# Antibody mutations against a Flavonifractor protein

The target is a peptidoglycan binding-like domain-containing protein from Flavonifractor.

Target sequence: MYDWTPIPPGGRSAALQPAQAMFLELSQVLNGPQPGPVDGRHSGTSIQNVLWLQRMLGQAQTGVLDGPLFFRLAHLHRLCRRCGGT

Starting antibody Fv, each chain numbered sequentially: VH: EVQLVESGGGLVQPGGSLRLSCAASGYTFSDYATHWVRQAPGKGLEWVGMIWTKFGLTRFNPNFKDRFTISADTSKNTAYLQMNSLRAEDTAVYYCATQTLNIDGFQYWGQGTLVTVSS VL: DIQMTQSPSSLSASVGDRVTITCKSSQSLYDSDQNINILAWYQQKPGKAPKLLIYWASTLQSGVPSRFSGSGSGTDFTLTISSLQPEDFATYYCQQLYDVPLTFGQGTKVEIK

Predicted complex (target, then binder):
Amino acid sequence: MYDWTPIPPGGRSAALQPAQAMFLELSQVLNGPQPGPVDGRHSGTSIQNVLWLQRMLGQAQTGVLDGPLFFRLAHLHRLCRRCGGT
Amino acid sequence: EVQLVESGGGLVQPGGSLRLSCAASGYTFSDYATHWVRQAPGKGLEWVGMIWTKFGLTRFNPNFKDRFTISADTSKNTAYLQMNSLRAEDTAVYYCATQTLNIDGFQYWGQGTLVTVSS
Amino acid sequence: DIQMTQSPSSLSASVGDRVTITCKSSQSLYDSDQNINILAWYQQKPGKAPKLLIYWASTLQSGVPSRFSGSGSGTDFTLTISSLQPEDFATYYCQQLYDVPLTFGQGTKVEIK
């Protein structure tokens, strides 16, 4: 399990940038995630994408990105990268 | 307890078609990716493709494009592998397996179903 | 596509021997965002489905005996059985799950000497 400091809505962390990049790529191939900036700021689209993923996984919709959720995002991303279309 | 049971294997002529089923129990089917893996007699393992219904995601090994289709019926917790234009080289045991969200590996496998493509 | 090459293709060993199997990938399997290598090892006995032994290159799956260990990073990986037992005679496969298509090594058959 990853050693990850949870990033609540409104938070700021460079560690968020990999997740934001994954959501950006996923937004090109899945319905649900939206394109947003990769800037380490957990606001706007960043929060909405985390809420989307939490909803899809049947979790409480806190908007908090933690280590377990980051792993699930990375796993989905590995299956989707180099996907052609929807 | 998690179980996967493949069915639908048998003898089929070259050029024929066959649909395999993977019935899942003991977990919520749509929450996990379901993979098909085959093994020709005396040979190694070959990934065929996968489906993850929650995300509307299907992926294939390019070696099987246009001949094989993967689908699912979530109300029956069942994945399907439709195989068309079968060739002798498609003779294999076909397994289904799950990839969990918590690890990178296939923790659960069925026992396989044999497909024989022969004149 | 990521190609996986195992070595040796087969080996003969006695109960109690230390056995080492290698797996080489054509591309790095290291995920720098998660700091893990996306590689699994499986054991398969005749007529049975594969059984997961190791994931993330070195993490032992629950219920797998501690004589099994995995090591390596990037492109070079090793499965070690520290003291071979009678039930360990089987075929072993590595698998990368880093990128689609998911691919397996060709297998290593471990036989009784």
């Amino acid at each position: 399990m990853y050693d990850w400091t949870p990033i609540p809505p409104g938070g700021r962390s460079a560690a968020l940038q990999p997740a934001q990049a994954m959501f950006l790529e996923l937004s090109q191939v899945l319905n649900g995630p939206q394109p947003g900036p990769v800037d380490g700021r957990h606001s706007g689209t960043s929060i909405q994408n985390v809420l989307w993923l939490q909803r899809m996984l049947g979790q409480a919709q806190t908007g908090v990105l933690d280590g377990p959720l980051f792993f699930r995002l990375a796993h989905l991303h590995r299956l989707c990268r180099r996907c052609g279309g929807t | 307890e998690v179980q996967l049971v493949e069915s639908g294997g048998g003898l089929v002529q070259p050029g024929g078609s066959l649909r395999l089923s993977c019935a899942a129990s003991g977990y919520t089917f749509s929450d996990y990716a379901t993979h098909w893996v085959r093994q020709a007699p005396g040979k190694g393992l070959e990934w065929v493709g996968m489906i993850w219904t929650k995300f509307g995601l299907t992926r294939f090994n390019p070696n099987f494009k246009d001949r094989f289709t993967i689908s699912a019926d979530t109300s029956k917790n069942t994945a399907y592998l439709q195989m068309n234009s079968l060739r002798a080289e498609d003779t294999a045991v076909y397994y289904c397996a799950t990839q969990t969200l918590n690890i990178d590996g296939f923790q659960y496998w069925g026992q396989g179903t044999l497909v024989t493509v022969s004149s | 596509d990521i190609q996986m090459t195992q070595s040796p293709s087969s080996l003969s060993a006695s109960v109690g021997d230390r056995v080492t199997i290698t797996c080489k990938s054509s591309q790095s399997l290291y995920d720098s965002d998660q700091n893990i290598n996306i590689l699994a090892w499986y054991q398969q006995k005749p007529g049975k489905a594969p059984k997961l032994l190791i994931y993330w290159a070195s993490t032992l799956q629950s219920g797998v005996p501690s004589r099994f260990s995995g090591s390596g990073s990037g492109t070079d990986f090793t499965l070690t059985i520290s003291s071979l037992q009678p039930e360990d005679f089987a075929t072993y496969y590595c698998q990368q799950l880093y990128d689609v298509p998911l691919t397996f090594g060709q297998g290593t058959k471990v036989e009784i000497k």

All structures and outcomes here are computational predictions; nothing is measured experimentally.

## Around target Phe71 and Arg78

The first mutant combines heavy-chain Asn102Ser and Asp104Ala with light-chain Gln34Ser and Asp99Glu. Originally, Asn102 grazes target Phe71 and Arg72, Asp104 and Gln34 both bond to target Arg78, and Asp99 pairs with target Arg81 and Arg82.

It ranks lower than the starting design, which remains the reference, the best design so far. Both bonds to Arg78 disappear, and light-chain Glu99 reaches only target Arg82. Depriving these arginines of partners is the likely cost.

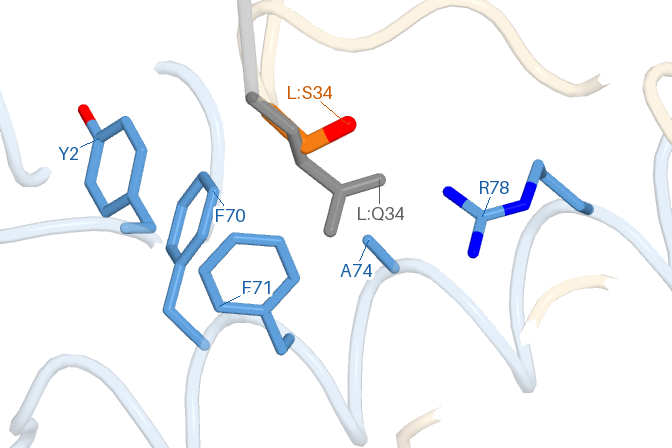
Light-chain Gln34Ser, old side chain gray and new orange, with target Phe71, Ala74 and Arg78 in blue. Only one of the repeated predictions is pictured each time, with dashes for its possible hydrogen bonds; only those that persist from model to model count as bonds in the text.

Next, heavy-chain Thr100Lys accompanies light-chain Gln34Tyr, Trp56Ile and Tyr98Glu. Thr100 has no steady partner, Gln34 and Trp56 rest against target Phe71, and Tyr98 contacts target Arg81.

The modelled interface deteriorates. Light-chain Glu98 gains a salt bridge to Arg81, but its neighbor Asp99 loses one. That exchange probably cannot offset losing Trp56's packing and Gln34's hydrogen bond.

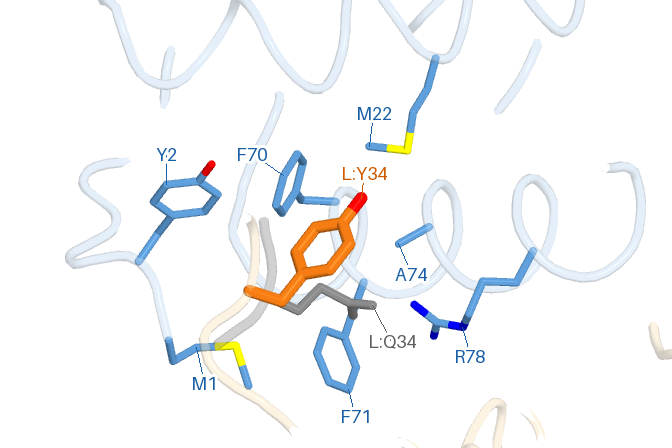
Light-chain Gln34Tyr beside target Tyr2, Phe70 and Ala74.

Heavy-chain Trp52Phe and Asp104Glu come with light-chain Tyr30Ser and Asp31Leu. Trp52 covers target Leu76 and Leu79, both aspartates pair with target Arg78, and Tyr30 makes no lasting contact.

The ranking is essentially unchanged, so the reference stays. Heavy-chain Phe52 retains Leu79, while heavy-chain Glu104 keeps a salt bridge to Arg78 and light-chain Leu31 lies against it. One acidic partner may suffice here.

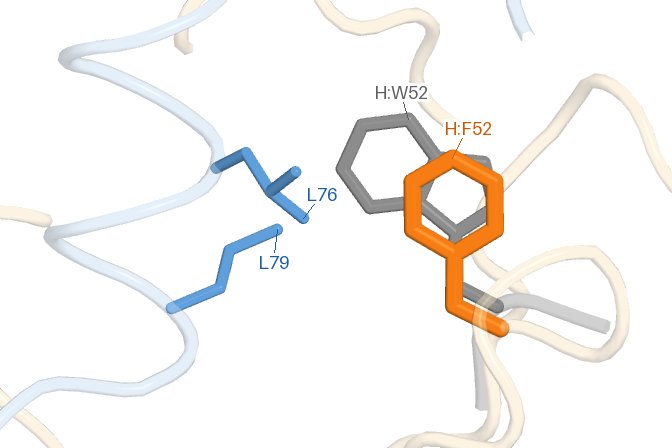
Heavy-chain Trp52Phe with target Leu76 and Leu79.

## The heavy-chain CDR2 and light-chain loops

Heavy-chain Arg59Tyr and Ile103Ser join light-chain Ile36Arg and Ile38Arg. Arg59 hydrogen-bonds to the backbone of target Leu79, Ile103 brushes target Phe71, Ile38 touches target Arg78, and Ile36 lacks a steady contact.

This mutant ranks far worse, and the antibody cannot be placed reliably. Added positive charge near Arg78 may repel the target, though no contacts are available to confirm this.

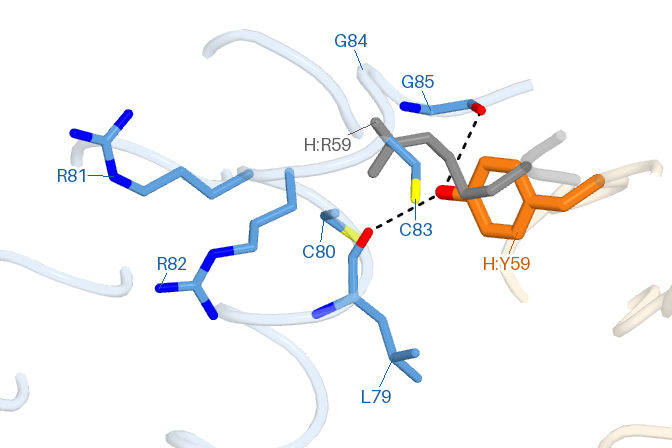
Heavy-chain Arg59Tyr with target Leu79 through Gly85.

Another mutant carries heavy-chain Phe55Ser and Asn102Ile plus light-chain Gln34Arg and Asp99Gly. Phe55 nestles among target Trp52, Leu53, Met56, Leu57 and Leu76; Asn102 is peripheral, while Gln34 and Asp99 engage target arginines.

The combination is computed to be strongly unfavorable, leaving the binding geometry uncertain. Serine cannot fill a phenylalanine's hydrophobic space, and a more positive light chain probably suits the arginines poorly.

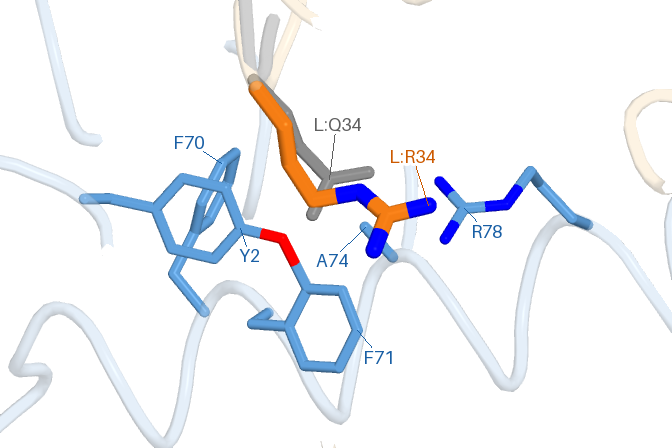
Light-chain Gln34Arg, laid onto the reference pose, near target Phe71 and Arg78.

Heavy-chain Phe55Asn and Arg59Thr are paired with light-chain Asp33Asn and Tyr98Ile. On the target, Phe55 occupies the hydrophobic patch, Arg59 bonds to Leu79, Asp33 touches Pro18, Met22 and Phe70, and Tyr98 meets Arg81.

The result is far inferior by the score. The antibody shifts, and heavy-chain Asn55 touches only target Leu30. Vacating the patch is a plausible cause, as with serine, although neither mutant isolates it.

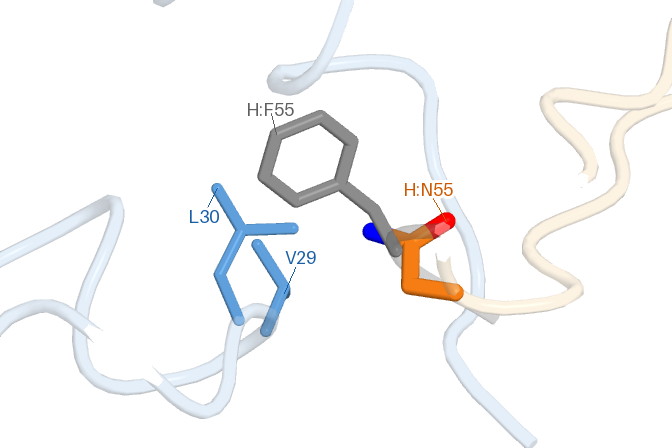
Heavy-chain Phe55Asn near target Val29 and Leu30, with the old antibody laid onto the new pose.

Heavy-chain Arg59Phe now accompanies light-chain Gln34Phe, Ile36Gln and Tyr98Lys. Arg59, Gln34 and Tyr98 hydrogen-bond to target Leu79, Arg78 and Arg81 respectively; Ile36 has no regular partner.

This design ranks much lower and yields no dependable model of the complex. Phenylalanine side chains cannot replace those hydrogen bonds, and lysine may repel Arg81.

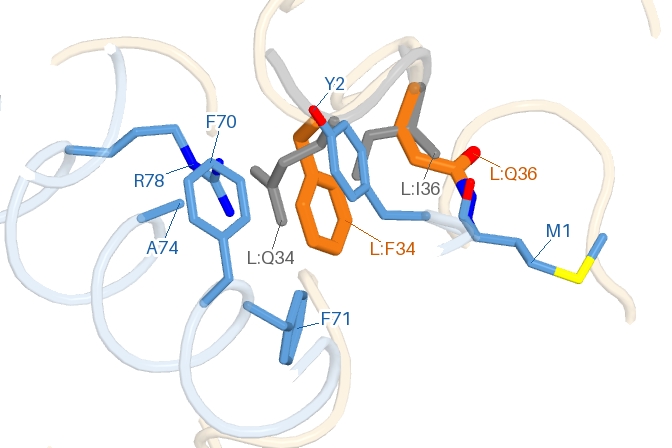
Light-chain Gln34Phe and Ile36Gln near target Phe70, Phe71 and Arg78.

## Around target Leu79 to Gly84

Heavy-chain Arg59Tyr returns with heavy-chain Leu101Ile and light-chain Tyr98Asp and Asp99Glu. Arg59 contacts target Leu79 and Cys83, Leu101 has no stable contact, and Tyr98 and Asp99 share target Arg81.

The mutant ranks worse. Heavy-chain Tyr59 keeps Cys83 but loses the bond to Leu79, while the Arg81 salt bridge merely moves to light-chain Asp98. The lost hydrogen bond may matter, but Tyr59 evidently still permits a defined complex.

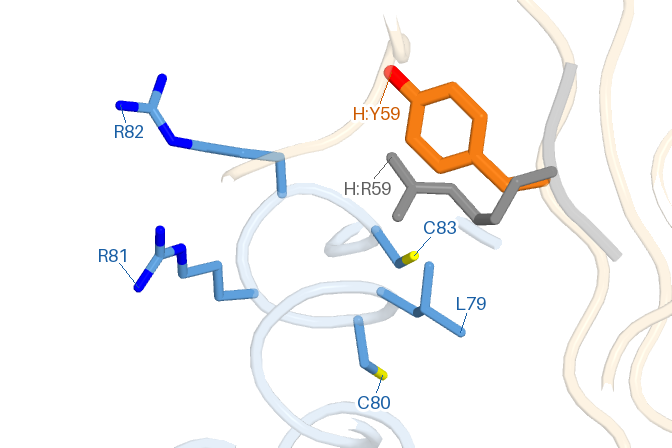
Heavy-chain Arg59Tyr alongside target Leu79 through Cys83.

Heavy-chain Thr58Ile and Asn102Asp come with light-chain Tyr98Phe and Val100Tyr. Thr58 has no steady partner; on the target, Asn102 grazes Arg72, Tyr98 meets Arg81, and Val100 touches Leu79.

The modelled interface improves, and all four mutations enter the reference. In a shifted pose, heavy-chain Asp102 forms a salt bridge with Arg72. Light-chain Tyr100 spreads across target Leu79, Arg81 and Cys83 and bonds to the backbone of Leu79 and Gly84. Heavy-chain Arg59 switches to the backbone of target Cys80 and Arg81. Charge pairing and broader packing may both help, but their contributions cannot be separated.

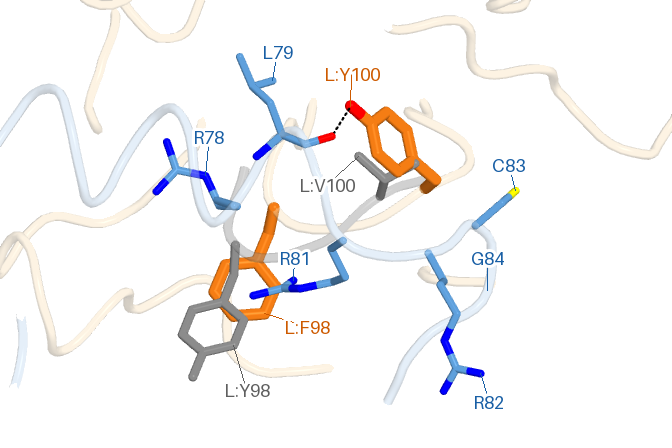
Light-chain Val100Tyr and Tyr98Phe with target Leu79, Arg81 and Cys83.

## The CDR3 loops

Heavy-chain Leu101Tyr and Asp104Met join light-chain Gln34Phe and Leu97Tyr. In the new reference, Leu101 sits against target Arg72, His75 and Leu76. Asp104 and Gln34 both engage target His75 and Arg78, and Leu97 skims Arg78.

The ranking falls sharply. The antibody moves, heavy-chain Tyr101 and Met104 largely disengage, and light-chain Phe34 packs without hydrogen bonding. Dismantling the polar network around His75 and Arg78 probably explains much of this.

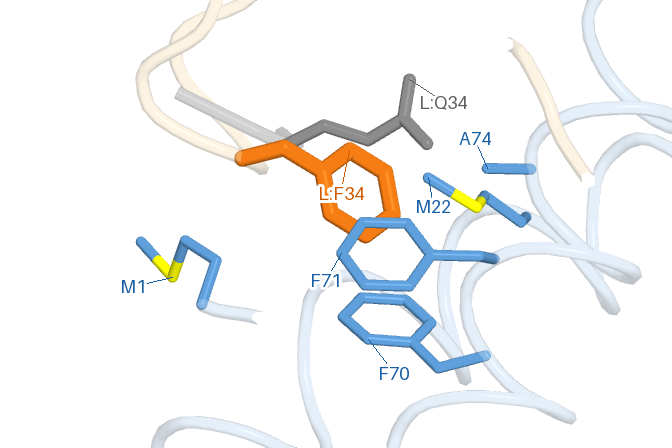
Light-chain Gln34Phe near target Phe70, Phe71 and Ala74, with the old antibody laid onto the new pose.

Heavy-chain Gln99Met accompanies three reversions: heavy-chain Asp102Asn and light-chain Phe98Tyr and Tyr100Val. The outgoing residues bond to target His75, Arg72, Arg81 and Leu79, respectively.

This mutant ranks about level and is not retained. The pose shifts, heavy-chain Met99 rests on His75, Asn102 of the same chain hydrogen-bonds to Arg72, and light-chain Val100 touches only Leu79. New packing by heavy-chain Trp52 and Leu57 may compensate, so neither the aspartate nor the tyrosine removed here looks indispensable.

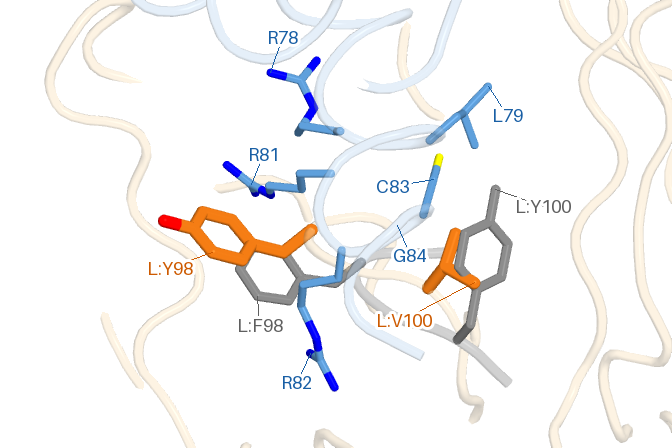
Light-chain Tyr100Val and Phe98Tyr beside target Leu79, Arg81 and Cys83.

The next mutations are all light-chain: Leu97Tyr, Phe98Ile, Asp99Asn and Pro101Glu. Phe98's backbone and Asp99's carboxylate hold target Arg81, while Leu97 and Pro101 brush target Arg78 and Cys83.

The set is computed to be unfavorable. Light-chain Glu101 gains a salt bridge to target Arg82, but both polar links to Arg81 vanish, apparently a poor trade.

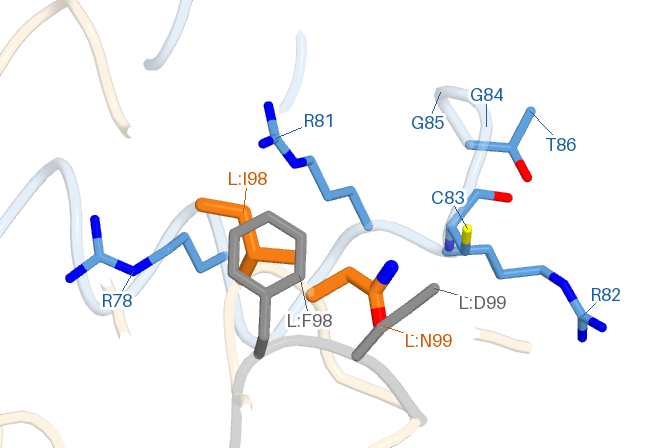
Light-chain Asp99Asn and Phe98Ile near target Arg78, Arg81 and Arg82.

## The hydrophobic patch around target Met56

Heavy-chain Phe55Ile, Ile103Val and Asp104Asn come with light-chain Gln34Asn. Phe55 now touches target Leu30, Trp52, Met56 and Leu76, Ile103 grazes target His75, and Asp104 and Gln34 bond to target Arg78.

By the score, this mutant is inferior. Heavy-chain Ile55 reaches only Leu30 and Met56, and neither new asparagine bonds to Arg78. Even conservative mutations seem costly when they remove reach or charge.

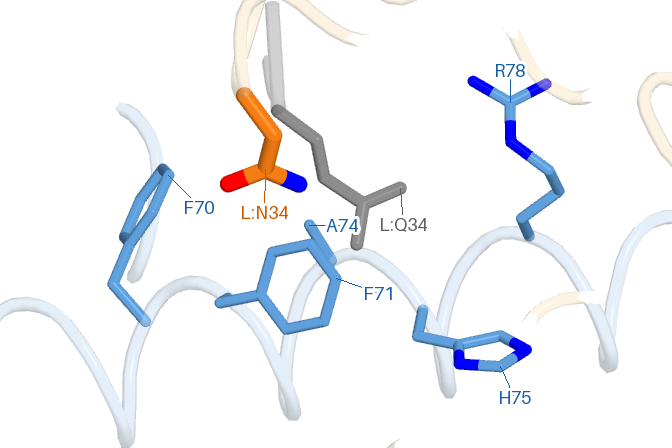
Light-chain Gln34Asn with target Phe71, His75 and Arg78.

Heavy-chain Phe55Tyr, Leu57Phe and Leu101Phe and light-chain Asp33Glu each enlarge a side chain. On the target, Phe55 fills the patch, Leu57 touches Cys80, Leu101 lies against His75 and its neighbors, and Asp33 meets Met22.

The modelled interface deteriorates markedly. The new rings all find packing partners, although heavy-chain Gln99 loses its hydrogen bond to His75 and packing on that histidine thins. Crowding is possible, but the contacts do not explain so large a drop.

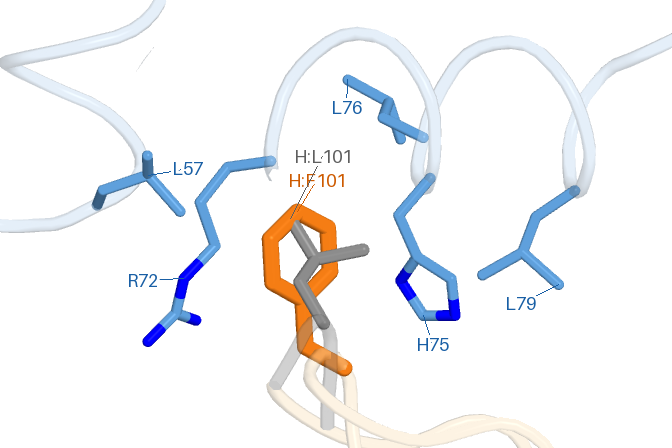
Heavy-chain Leu101Phe among target Leu57, Arg72, His75 and Leu76.

## Around target His75 and Leu79

Heavy-chain Trp52Phe and Gln99Glu join light-chain Asn35Gly and Phe98Tyr. Trp52 touches target Leu79, Gln99 bonds to target His75, Asn35 skims target Met1, and Phe98's backbone bonds to target Arg81.

The mutant ranks higher and becomes the reference. Heavy-chain Glu99 both bonds to and packs against His75, and the backbones of heavy-chain Thr100 and Ile103 gain bonds to it. The swapped aromatics keep their predecessors' contacts. A closer fit around the histidine is the likeliest reason, though no mutation is tested alone.

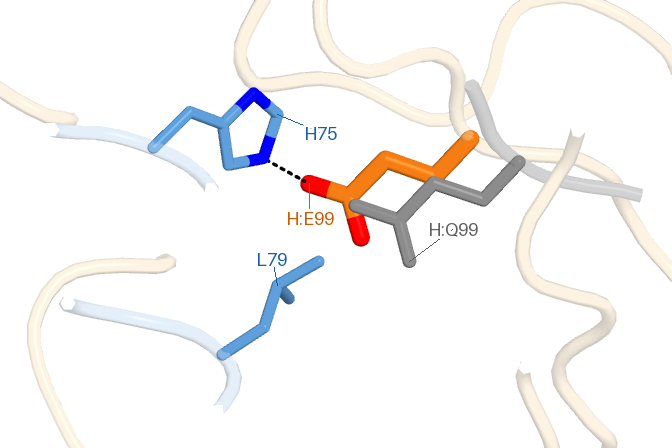
Heavy-chain Gln99Glu with target His75 and Leu79.

Heavy-chain Glu99Ser, Asp102Asn and Asp104Glu accompany light-chain Tyr100Val. The three acids engage target His75, Arg72 and Arg78, while Tyr100 spans target Leu79, Arg81 and Cys83.

This combination ranks far lower. The antibody repositions, and heavy-chain Ser99 and Glu104 lose steady contact. Every mutation except Glu99Ser has appeared in a neutral mutant, suggesting that either the serine or the accumulated changes undo the fit around His75.

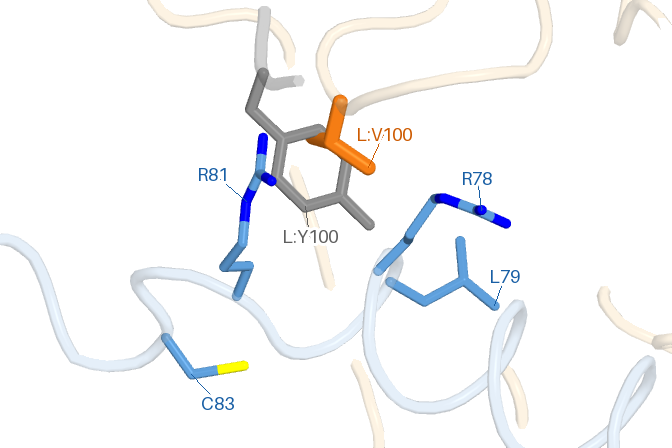
Light-chain Tyr100Val near target Leu79, Arg81 and Cys83.

Heavy-chain Phe52Met and Thr100Ser are combined with light-chain Gly35Ile and Leu97Asp. Phe52 rests on target Leu79, Thr100 bonds to target His75, Gly35 has no steady partner, and Leu97 grazes target Arg78.

The ranking hardly moves, and the reference stands. Heavy-chain Ser100 preserves the bond, presumably because it comes from the backbone. Heavy-chain Met52 only brushes Leu79, perhaps offset by light-chain Ile35 reaching target Tyr2.

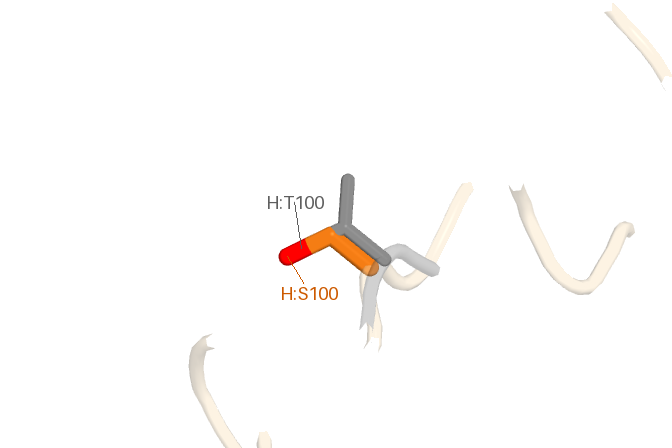
Heavy-chain Thr100Ser, with no target residue close enough to draw.

Heavy-chain Arg59His comes with light-chain Asp99Gln, Tyr100Phe and Pro101Ser. Arg59 and Tyr100 bond to the target backbone from Leu79 to Arg81; Asp99 and Pro101 now make only glancing contacts.

The result is comparable by the score and is not carried forward. Light-chain Phe100 keeps only its packing against Leu79, but heavy-chain His59 bonds to that residue's backbone and touches target Cys83, possibly taking over the tyrosine's role.

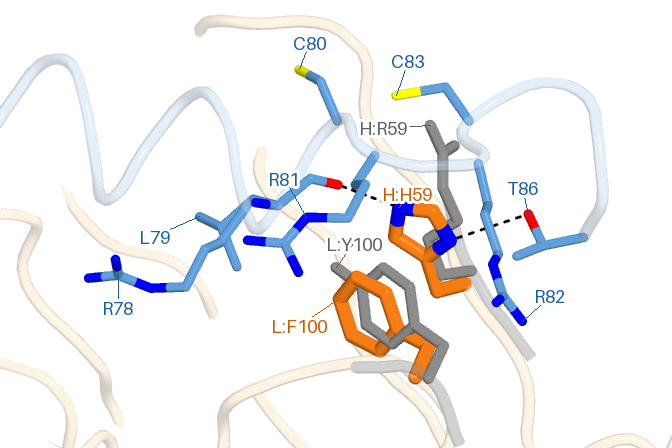
Light-chain Tyr100Phe and heavy-chain Arg59His with target Leu79 through Cys83.

## The whole interface

The best design is the reference that introduces heavy-chain Glu99. It carries heavy-chain Trp52Phe, Thr58Ile, Gln99Glu and Asn102Asp with light-chain Asn35Gly and Val100Tyr. It ranks far higher than the start, and its interface is predicted with confidence.

Final sequence: VH: EVQLVESGGGLVQPGGSLRLSCAASGYTFSDYATHWVRQAPGKGLEWVGMIFTKFGLIRFNPNFKDRFTISADTSKNTAYLQMNSLRAEDTAVYYCATETLDIDGFQYWGQGTLVTVSS VL: DIQMTQSPSSLSASVGDRVTITCKSSQSLYDSDQGINILAWYQQKPGKAPKLLIYWASTLQSGVPSRFSGSGSGTDFTLTISSLQPEDFATYYCQQLYDYPLTFGQGTKVEIK

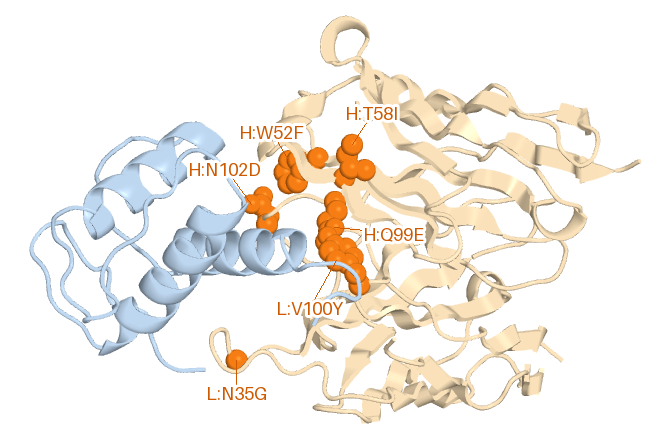
The final complex, with the target pale blue, the antibody pale orange and side chains that differ from the start as orange spheres.

The predictions favor an acidic heavy-chain CDR3 fitted around target His75. Heavy-chain Glu99 and the loop's backbone bond to that histidine, Leu101 packs against it, and Asp102 and Asp104 pair with target Arg72 and Arg78. Light-chain Gln34 also bonds to Arg78, and every mutant replacing it ranks lower.

They also favor heavy-chain Phe55 in the hydrophobic patch, a hydrogen-bond donor such as arginine or histidine at heavy-chain 59, and a backbone bond from light-chain 98 to target Arg81. Light-chain 100 should cover target Leu79; tyrosine reaches furthest, though valine and phenylalanine can be tolerated.

Because the mutations come in groups, these preferences remain inferences. The predictions disfavor adding positive charge near the target's arginines, placing small polar residues at heavy-chain 55 or aromatic ones at heavy-chain 59 and 101, and stripping polar partners from target His75 and Arg78.